# Side-chain chemistry of a minibinder for a bacterial lipoyl-binding domain

This site on a bacterial lipoyl-binding domain-containing protein mixes exposed hydrophobic side chains with acidic groups and open backbone. The chemical problem is to cover such a surface without stripping water from polar groups and leaving them unpaired.

Target sequence: MGEFLEAAFEKFIFKVKVGYLYSREEFWADIQGSVATVGLTDFLQKSRGDVAFLETVEPGLEVKRGDEIGKIETIKATFGIMAPVSGKVVEVNPEMDASPYLINHDPYGGGWIYRIQLIDPEADKGQLLQASQYFELMKNKIAQEAKKLYG

Starting minibinder, 94 residues: SHIYRREIAEDLREILKAVEAAMEDAGAFESFKKEARKHLREVLRNIQAIGSDRLMEKFTAVLYALQALTEVGVDQDLLKEFRKRAKELLEAAQ

Backbone model:
Amino acid sequence: MGEFLEAAFEKFIFKVKVGYLYSREEFWADIQGSVATVGLTDFLQKSRGDVAFLETVEPGLEVKRGDEIGKIETIKATFGIMAPVSGKVVEVNPEMDASPYLINHDPYGGGWIYRIQLIDPEADKGQLLQASQYFELMKNKIAQEAKKLYG
Amino acid sequence: SHIYRREIAEDLREILKAVEAAMEDAGAFESFKKEARKHLREVLRNIQAIGSDRLMEKFTAVLYALQALTEVGVDQDLLKEFRKRAKELLEAAQ
Repeated sequence: MGEFLEAAFEKFIFKVKVGYLYSREEFWADIQGSVATVGLTDFLQKSRGDVAFLETVEPGLEVKRGDEIGKIETIKATFGIMAPVSGKVVEVNPEMDASPYLINHDPYGGGWIYRIQLIDPEADKGQLLQASQYFELMKNKIAQEAKKLYG
Repeated sequence: SHIYRREIAEDLREILKAVEAAMEDAGAFESFKKEARKHLREVLRNIQAIGSDRLMEKFTAVLYALQALTEVGVDQDLLKEFRKRAKELLEAAQ
């Protein structure tokens, strides 16, 4: 149930949660019936650094896969939250206003950001990567980061 | 840079007023956290515009002090630590 795929680079261990689905933009979706819980992968949050502030959209907003549905401000940079699924935002994690560091500390659990009521869950599942597929994509990105650092 | 530093100082003075209120009255703690987050967001943006590593290091200390308060709740020693770090950042910005 809580199984992870793991890859190491330097002193970091990057985890991918088995059973979640993944976008190429490195956001996870846990689809239960017609509702998706979404957040950042472990690799993405480690790559971008400690979250200082989070700008979210309000519940009720209709979004499409690939839309920017918020912004994350880290010490070093700002980047967009990219919707991994299509539907209506029904909940924003109430902890995110005061405790956005949960994204860093517990990316696959307490670090969830949105719950989205899906228009077509099967279409979304068809557009997302399985954990093993994302794991391969993540390892390729780790190799790219290693090349930038060493060479 | 002088304009950004002045804005940083103004935001930090508001934060310091809020932390003093929370130190005197535990009922002001939730308001303090809200004010601190609001002002620190602007401080971060202004430090990024300056590009000062020294200011950013001091900002990070303030951010982590706020995180500790968020995790623990109202605590006089943690409020004093937050105030200390905010004063250090204010002094560095002036």

Helices 2 and 3 of the binder face the site, which includes the target's nonpolar A52, F53 and I75 and its acidic D50, E55, E73 and D97. All structures and binding effects described here are computed, not measured. Each mutant is made from the reference, the best design so far, and compared with it. Residues belong to the binder unless assigned to the target.

## Mutant 1

R37->W with R41->Y, both in helix 2, scores far below the reference. R37 forms a salt bridge with target D97 and hydrogen-bonds to its backbone, while R41 pairs with target E55 and E73. The mutant has no reliable docked structure. Neutral rings cannot replace these charge pairs, which is a likely cause.

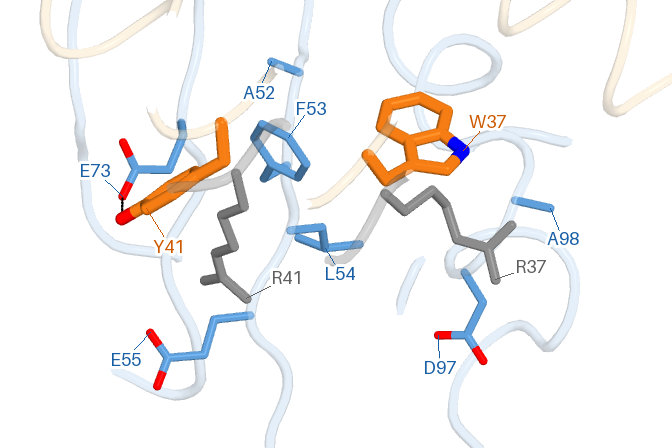
R37->W and R41->Y near target F53, E55, E73 and D97, with old side chains gray, new ones orange and target residues blue. Each close-up shows one of several predicted models, with close polar atoms joined by dashes; only those that persist from model to model count as bonds in the text.

## Mutant 2

L40->F with Q48->I, in helix 2, is predicted to be damaging. L40 only grazes target F53, and Q48 hydrogen-bonds to the backbone of target T74. Isoleucine cannot make that bond and phenylalanine may crowd its neighbours, but the mutant's placement is too uncertain to tell which matters.

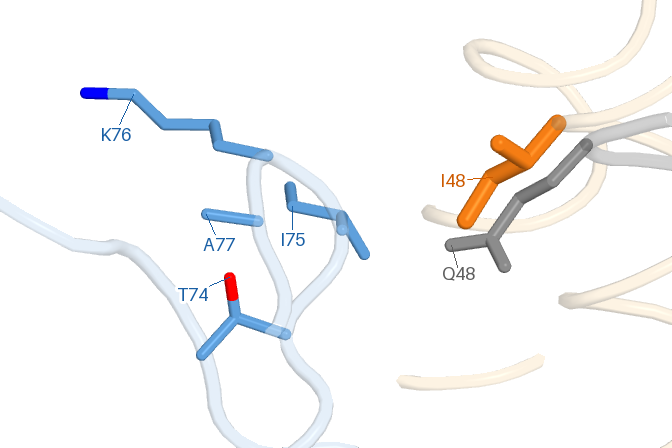
Q48->I beside target T74, I75, K76 and A77.

## Mutant 3

Combining R41->M in helix 2 with T60->F in helix 3 is predicted to destabilize the complex severely. No dependable binding mode emerges. Methionine could mimic the way R41 lies against target F53, but lacks its charge. T60 just reaches target I75, and a ring there may be too large.

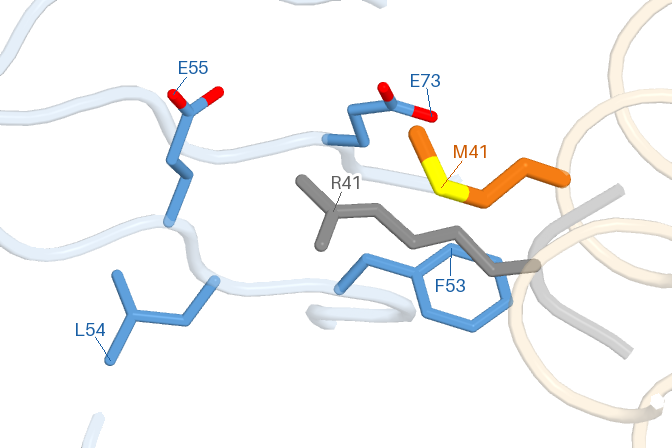
R41->M beside target F53, L54, E55 and E73.

## Mutant 4

The mutant carrying R41->A and Y64->F scores far below the reference. Alanine removes the chain that covers target F53 and the charge that meets target E55 and E73. In helix 3, phenylalanine lacks the hydroxyl that Y64 can offer target D50 for hydrogen bonding. Either loss could explain why the binder cannot be placed with confidence.

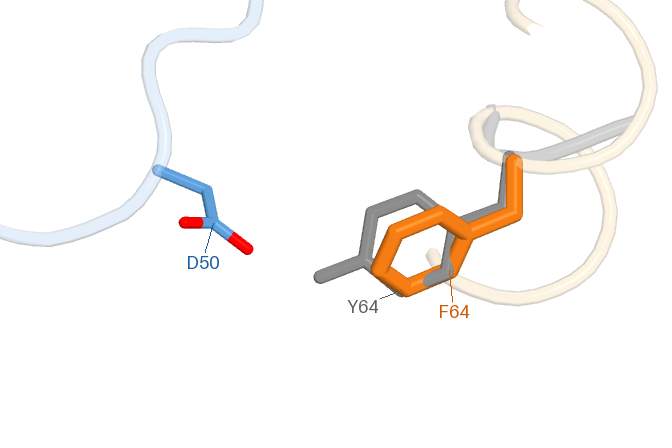
Y64->F near target D50, with the mutant laid onto the reference pose.

## Mutant 5

L44->F in helix 2 with Q76->E in helix 4 is predicted to be tolerated, scoring about level with the reference. L44 rests against target F53, and F44 keeps that contact while also reaching target E73. Nearby, R45 gains a salt bridge to target E55. Position 76 has no lasting contact in either form. The added contacts bring no evident benefit, and neither substitution is kept.

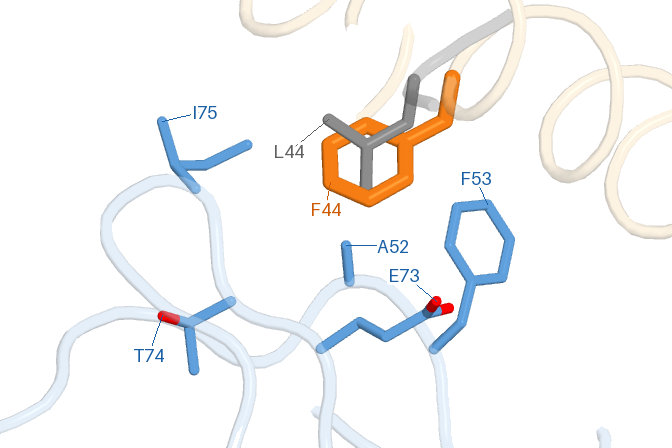
L44->F among target A52, F53, E73 and I75.

## Mutant 6

In helix 3, L63->V with Y64->M is predicted to be highly damaging. L63 sits against target A52, and Y64 hydrogen-bonds to target D50. The new contacts cannot be read reliably, but valine may be too short to reach, and methionine has no donor for a carboxylate.

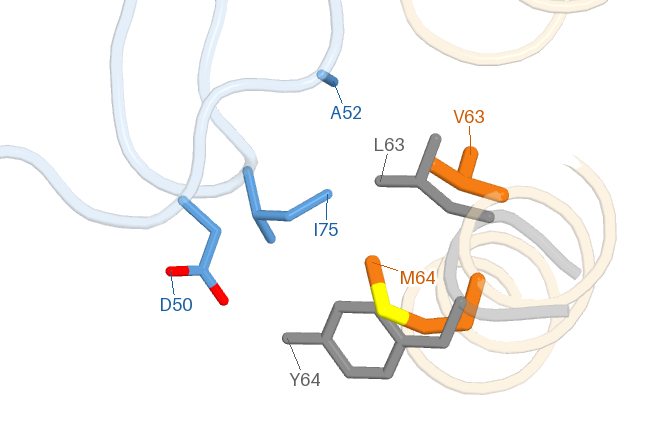
L63->V and Y64->M near target D50, A52 and I75.

## Mutant 7

L40->F with L63->I scores far below the reference. These leucines lie by target F53 and A52 respectively, and the mutant gives no trustworthy arrangement. Both substitutions remain hydrophobic, so shape is the likelier problem: extra bulk at 40, branching near the backbone at 63, or both.

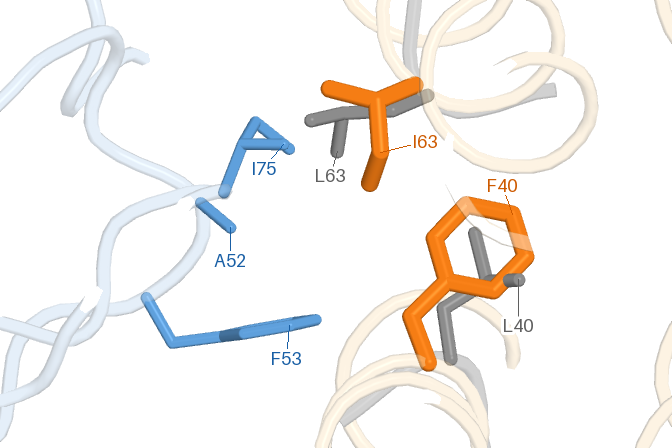
L40->F and L63->I near target A52, F53 and I75.

## Mutant 8

M56->L with Q67->R, both in helix 3, is predicted to stabilize the complex, and this mutant becomes the reference. R67 keeps glutamine's contact with target Y101 and adds a hydrogen bond to the backbone of target V51. L56 touches target I75 more lightly than M56 does.

Helix 2 also gains contacts: R41 bonds to the backbone of target L54, L44 reaches target I75, and R45 pairs with target E55. The benefit may reflect better seating of the whole interface, and this comparison cannot assign it to either substitution.

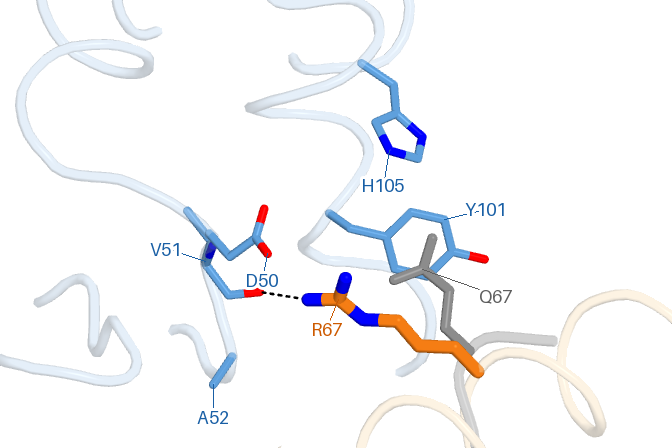
Q67->R near target D50, V51, Y101 and H105.

## Mutant 9

D11->N in helix 1 with K33->L in helix 2 scores above the reference, and both are carried forward. Neither position holds a persistent contact with the target before or after, so the contacts do not explain the gain. An effect on the binder's own fold is possible.

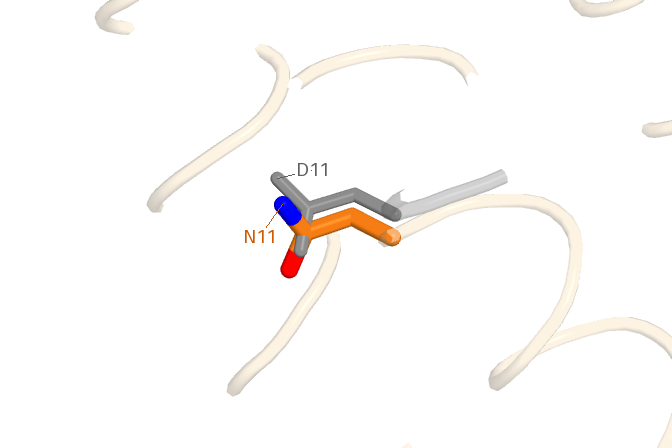
D11->N, with no target residue close enough to be drawn.

## Mutant 10

R41->S with Q48->D is predicted to destabilize the complex greatly. R41 lies on target F53, bonds to the backbone of target L54 and pairs with target E73, while Q48 bonds to the backbone of target T74 and I75. The mutant's docking is unresolved. Serine probably falls short of these partners, and aspartate replaces a hydrogen-bond donor with negative charge near an acidic surface.

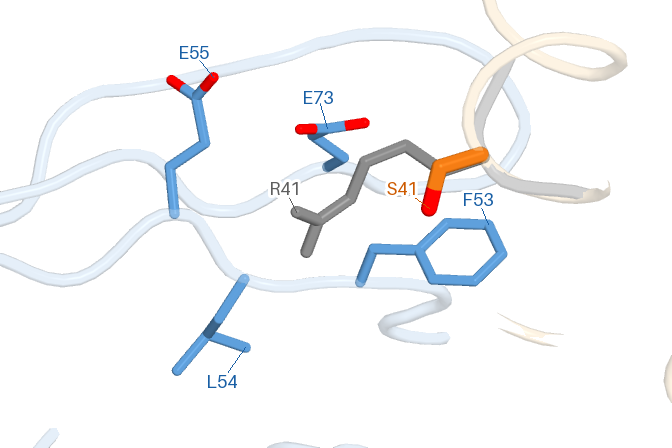
R41->S near target F53, L54, E55 and E73, with the mutant laid onto the reference pose.

## Mutant 11

Together, R37->A and R67->K score far below the reference. Alanine cannot reproduce the salt bridge from R37 to target D97. In this reference R67 pairs with target D50 as well as contacting target V51 and Y101, and lysine keeps its charge but not its flat, branched head. No convincing complex is modelled, and either change could be responsible.

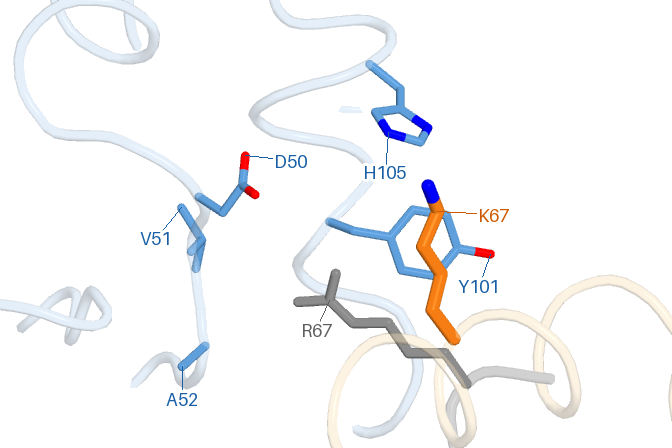
R67->K near target D50, V51, Y101 and H105.

## Mutant 12

R45->M with Y64->F is predicted to be severely damaging. R45, in helix 2, forms salt bridges with target E55 and E73, and Y64 bonds to target D50. The mutant's geometry is uncertain. Both replacements keep much of the bulk while losing the polar tip, suggesting that filling space beside these acids is not enough.

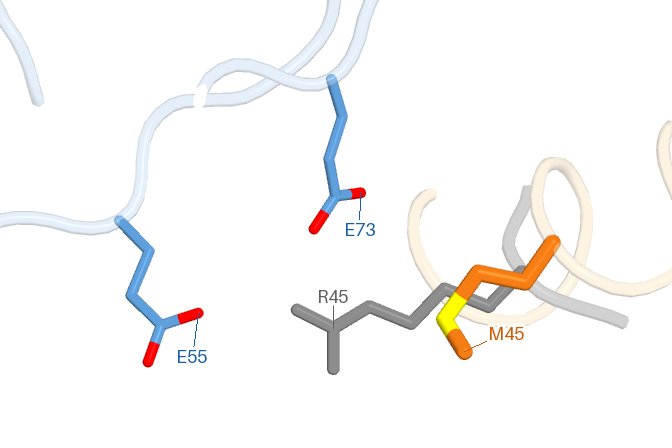
R45->M facing target E55 and E73.

## Mutant 13

Y64->R with T70->Y, in helix 3, scores far below the reference. R64 only brushes target D50, losing tyrosine's hydrogen bond despite its complementary charge. Y70 presses against target A98, which T70 scarcely reaches, while R37 loses its own contact there. The missing bond, displacement of R37 by the ring, or both may account for the result.

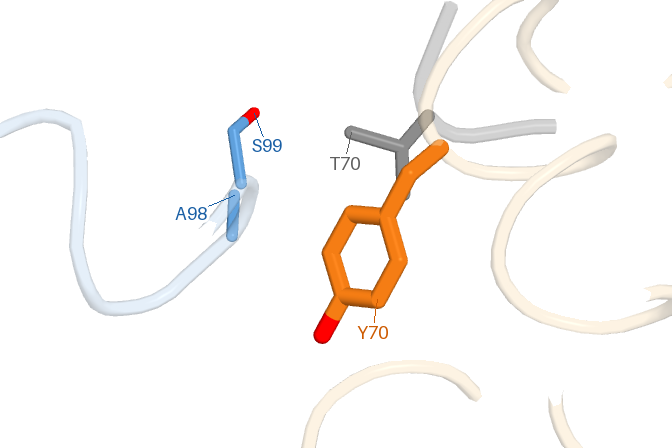
T70->Y beside target A98 and S99.

## Mutant 14

Pairing R37->N with F59->L is predicted to be very damaging. R37 pairs with target D97, and F59, in helix 3, covers target F53 and I75. The mutant does not settle into a credible position. Asparagine is shorter and neutral, and leucine offers less surface than the ring, so charge pairing and hydrophobic cover may both suffer.

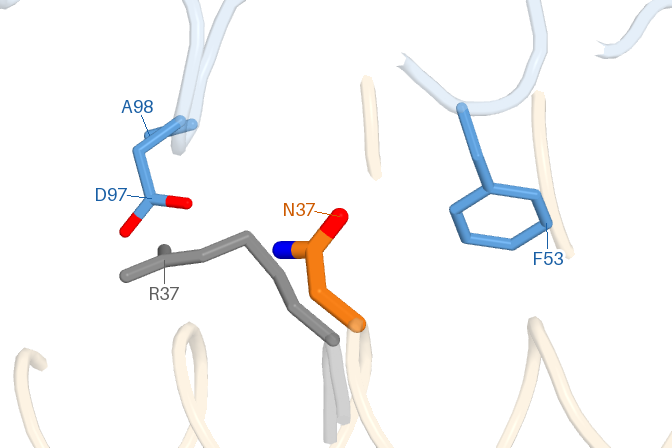
R37->N near target F53, D97 and A98.

## Mutant 15

N11->D and R67->Q, both returns to starting residues, are predicted to be tolerated with essentially no change, and the reference keeps N11 and R67. Position 11 still makes no stable contact. Q67 stays against target Y101 but gives up target D50 and V51. R45 also loses its salt bridge to target E55, and E71 its hydrogen bond to target Y101.

These contacts therefore seem dispensable here. The earlier gains may owe more to L56 and L33, although the two reversions could offset each other.

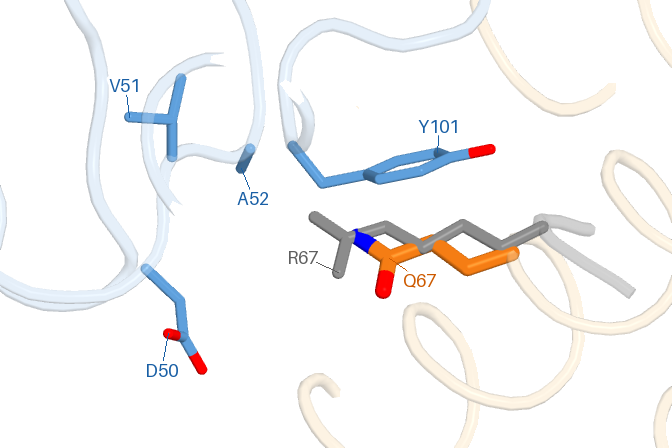
R67->Q near target D50, V51, A52 and Y101.

## Mutant 16

Q48->H in helix 2 with V74->P in a binder loop is predicted to be advantageous, and both enter the reference. H48 retains the hydrogen bonds to the backbone of target T74 and I75, and its ring adds packing against target I75, K76 and A77. A compact polar ring plausibly suits this loop by bonding to it and covering it at once. Binder position 74 has no sustained target contact before or after, but proline may stiffen its own loop, so the credit cannot be divided.

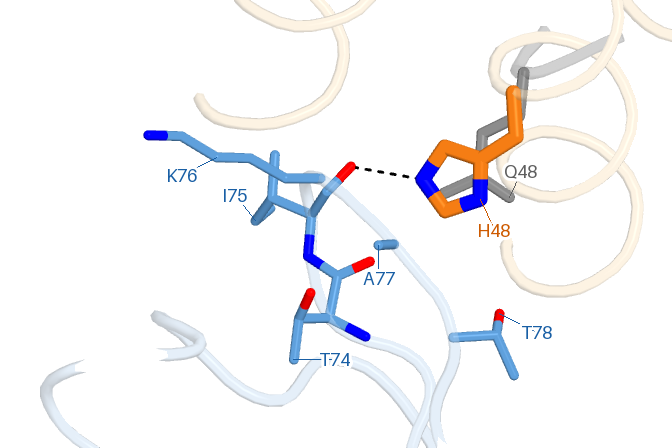
Q48->H beside target T74, I75, K76 and A77.

## Mutant 17

L44->M with H48->W scores below the reference. M44 keeps target F53 but trades target I75 for A52 and E73. W48 still covers the target loop and bonds to its I75 backbone, but loses the bond to target T74. R41 gains a salt bridge to target E55 while losing its bond to target L54, and Y64 no longer packs against target D50. The larger side chains may shift the helices away from their backbone partners.

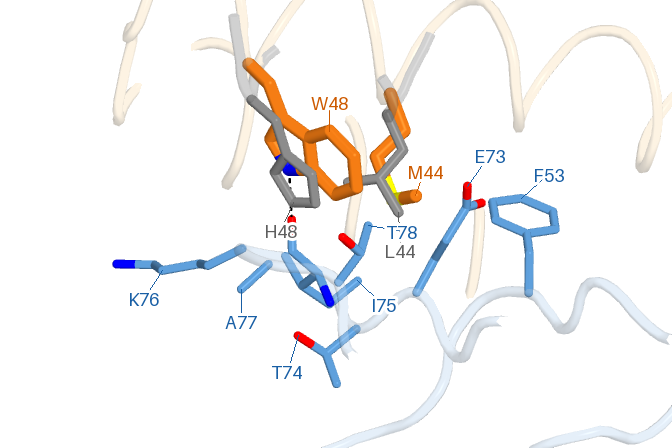
L44->M and H48->W near target F53, E73 and the stretch from T74 to T78.

## The resulting design

Mutant 16 is the best design overall. It carries D11->N, K33->L, Q48->H, M56->L, Q67->R and V74->P, scores far above the starting design, and has a confidently predicted interface.

Final sequence: SHIYRREIAENLREILKAVEAAMEDAGAFESFLKEARKHLREVLRNIHAIGSDRLLEKFTAVLYALRALTEVGPDQDLLKEFRKRAKELLEAAQ

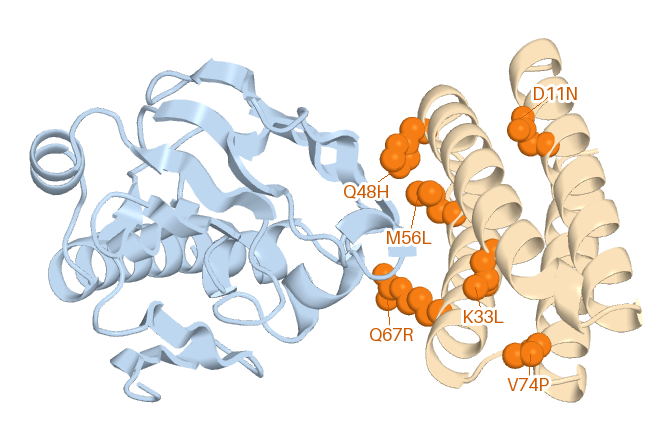
The whole final complex, with the target pale blue, the binder pale orange and side chains that differ from the start as orange spheres.

## What this target wants from a binder

The predictions favor a closely fitted hydrophobic centre bordered by partners for the target's acids. Because substitutions come in pairs, the preference at each position is an inference. In the centre, L44 and F59 cover target F53 and I75, L56 adds to the cover of target I75, and L63 meets target A52. Position 44 also appears to accept phenylalanine.

Along helix 2, the models favor long, positive side chains: R37 for target D97, and R41 and R45 for target E55 and E73. Position 48 suits a compact hydrogen-bonding residue, such as histidine, that reaches the backbone of target T74 and I75. On helix 3, tyrosine is favored at 64 for its bond to target D50. R67 and E71 lie against target Y101, though glutamine seems adequate at 67.

The predictions argue most strongly against replacing R37, R41, R45 or Y64, since every mutant that does so scores far below its reference. They also caution against beta-branched residues at 63, leucine at 59, aromatic bulk at 40, 60 or 70, and aliphatic, acidic or oversized residues at 48. Changes away from the interface can improve predicted binding, while extra contacts do not always do so.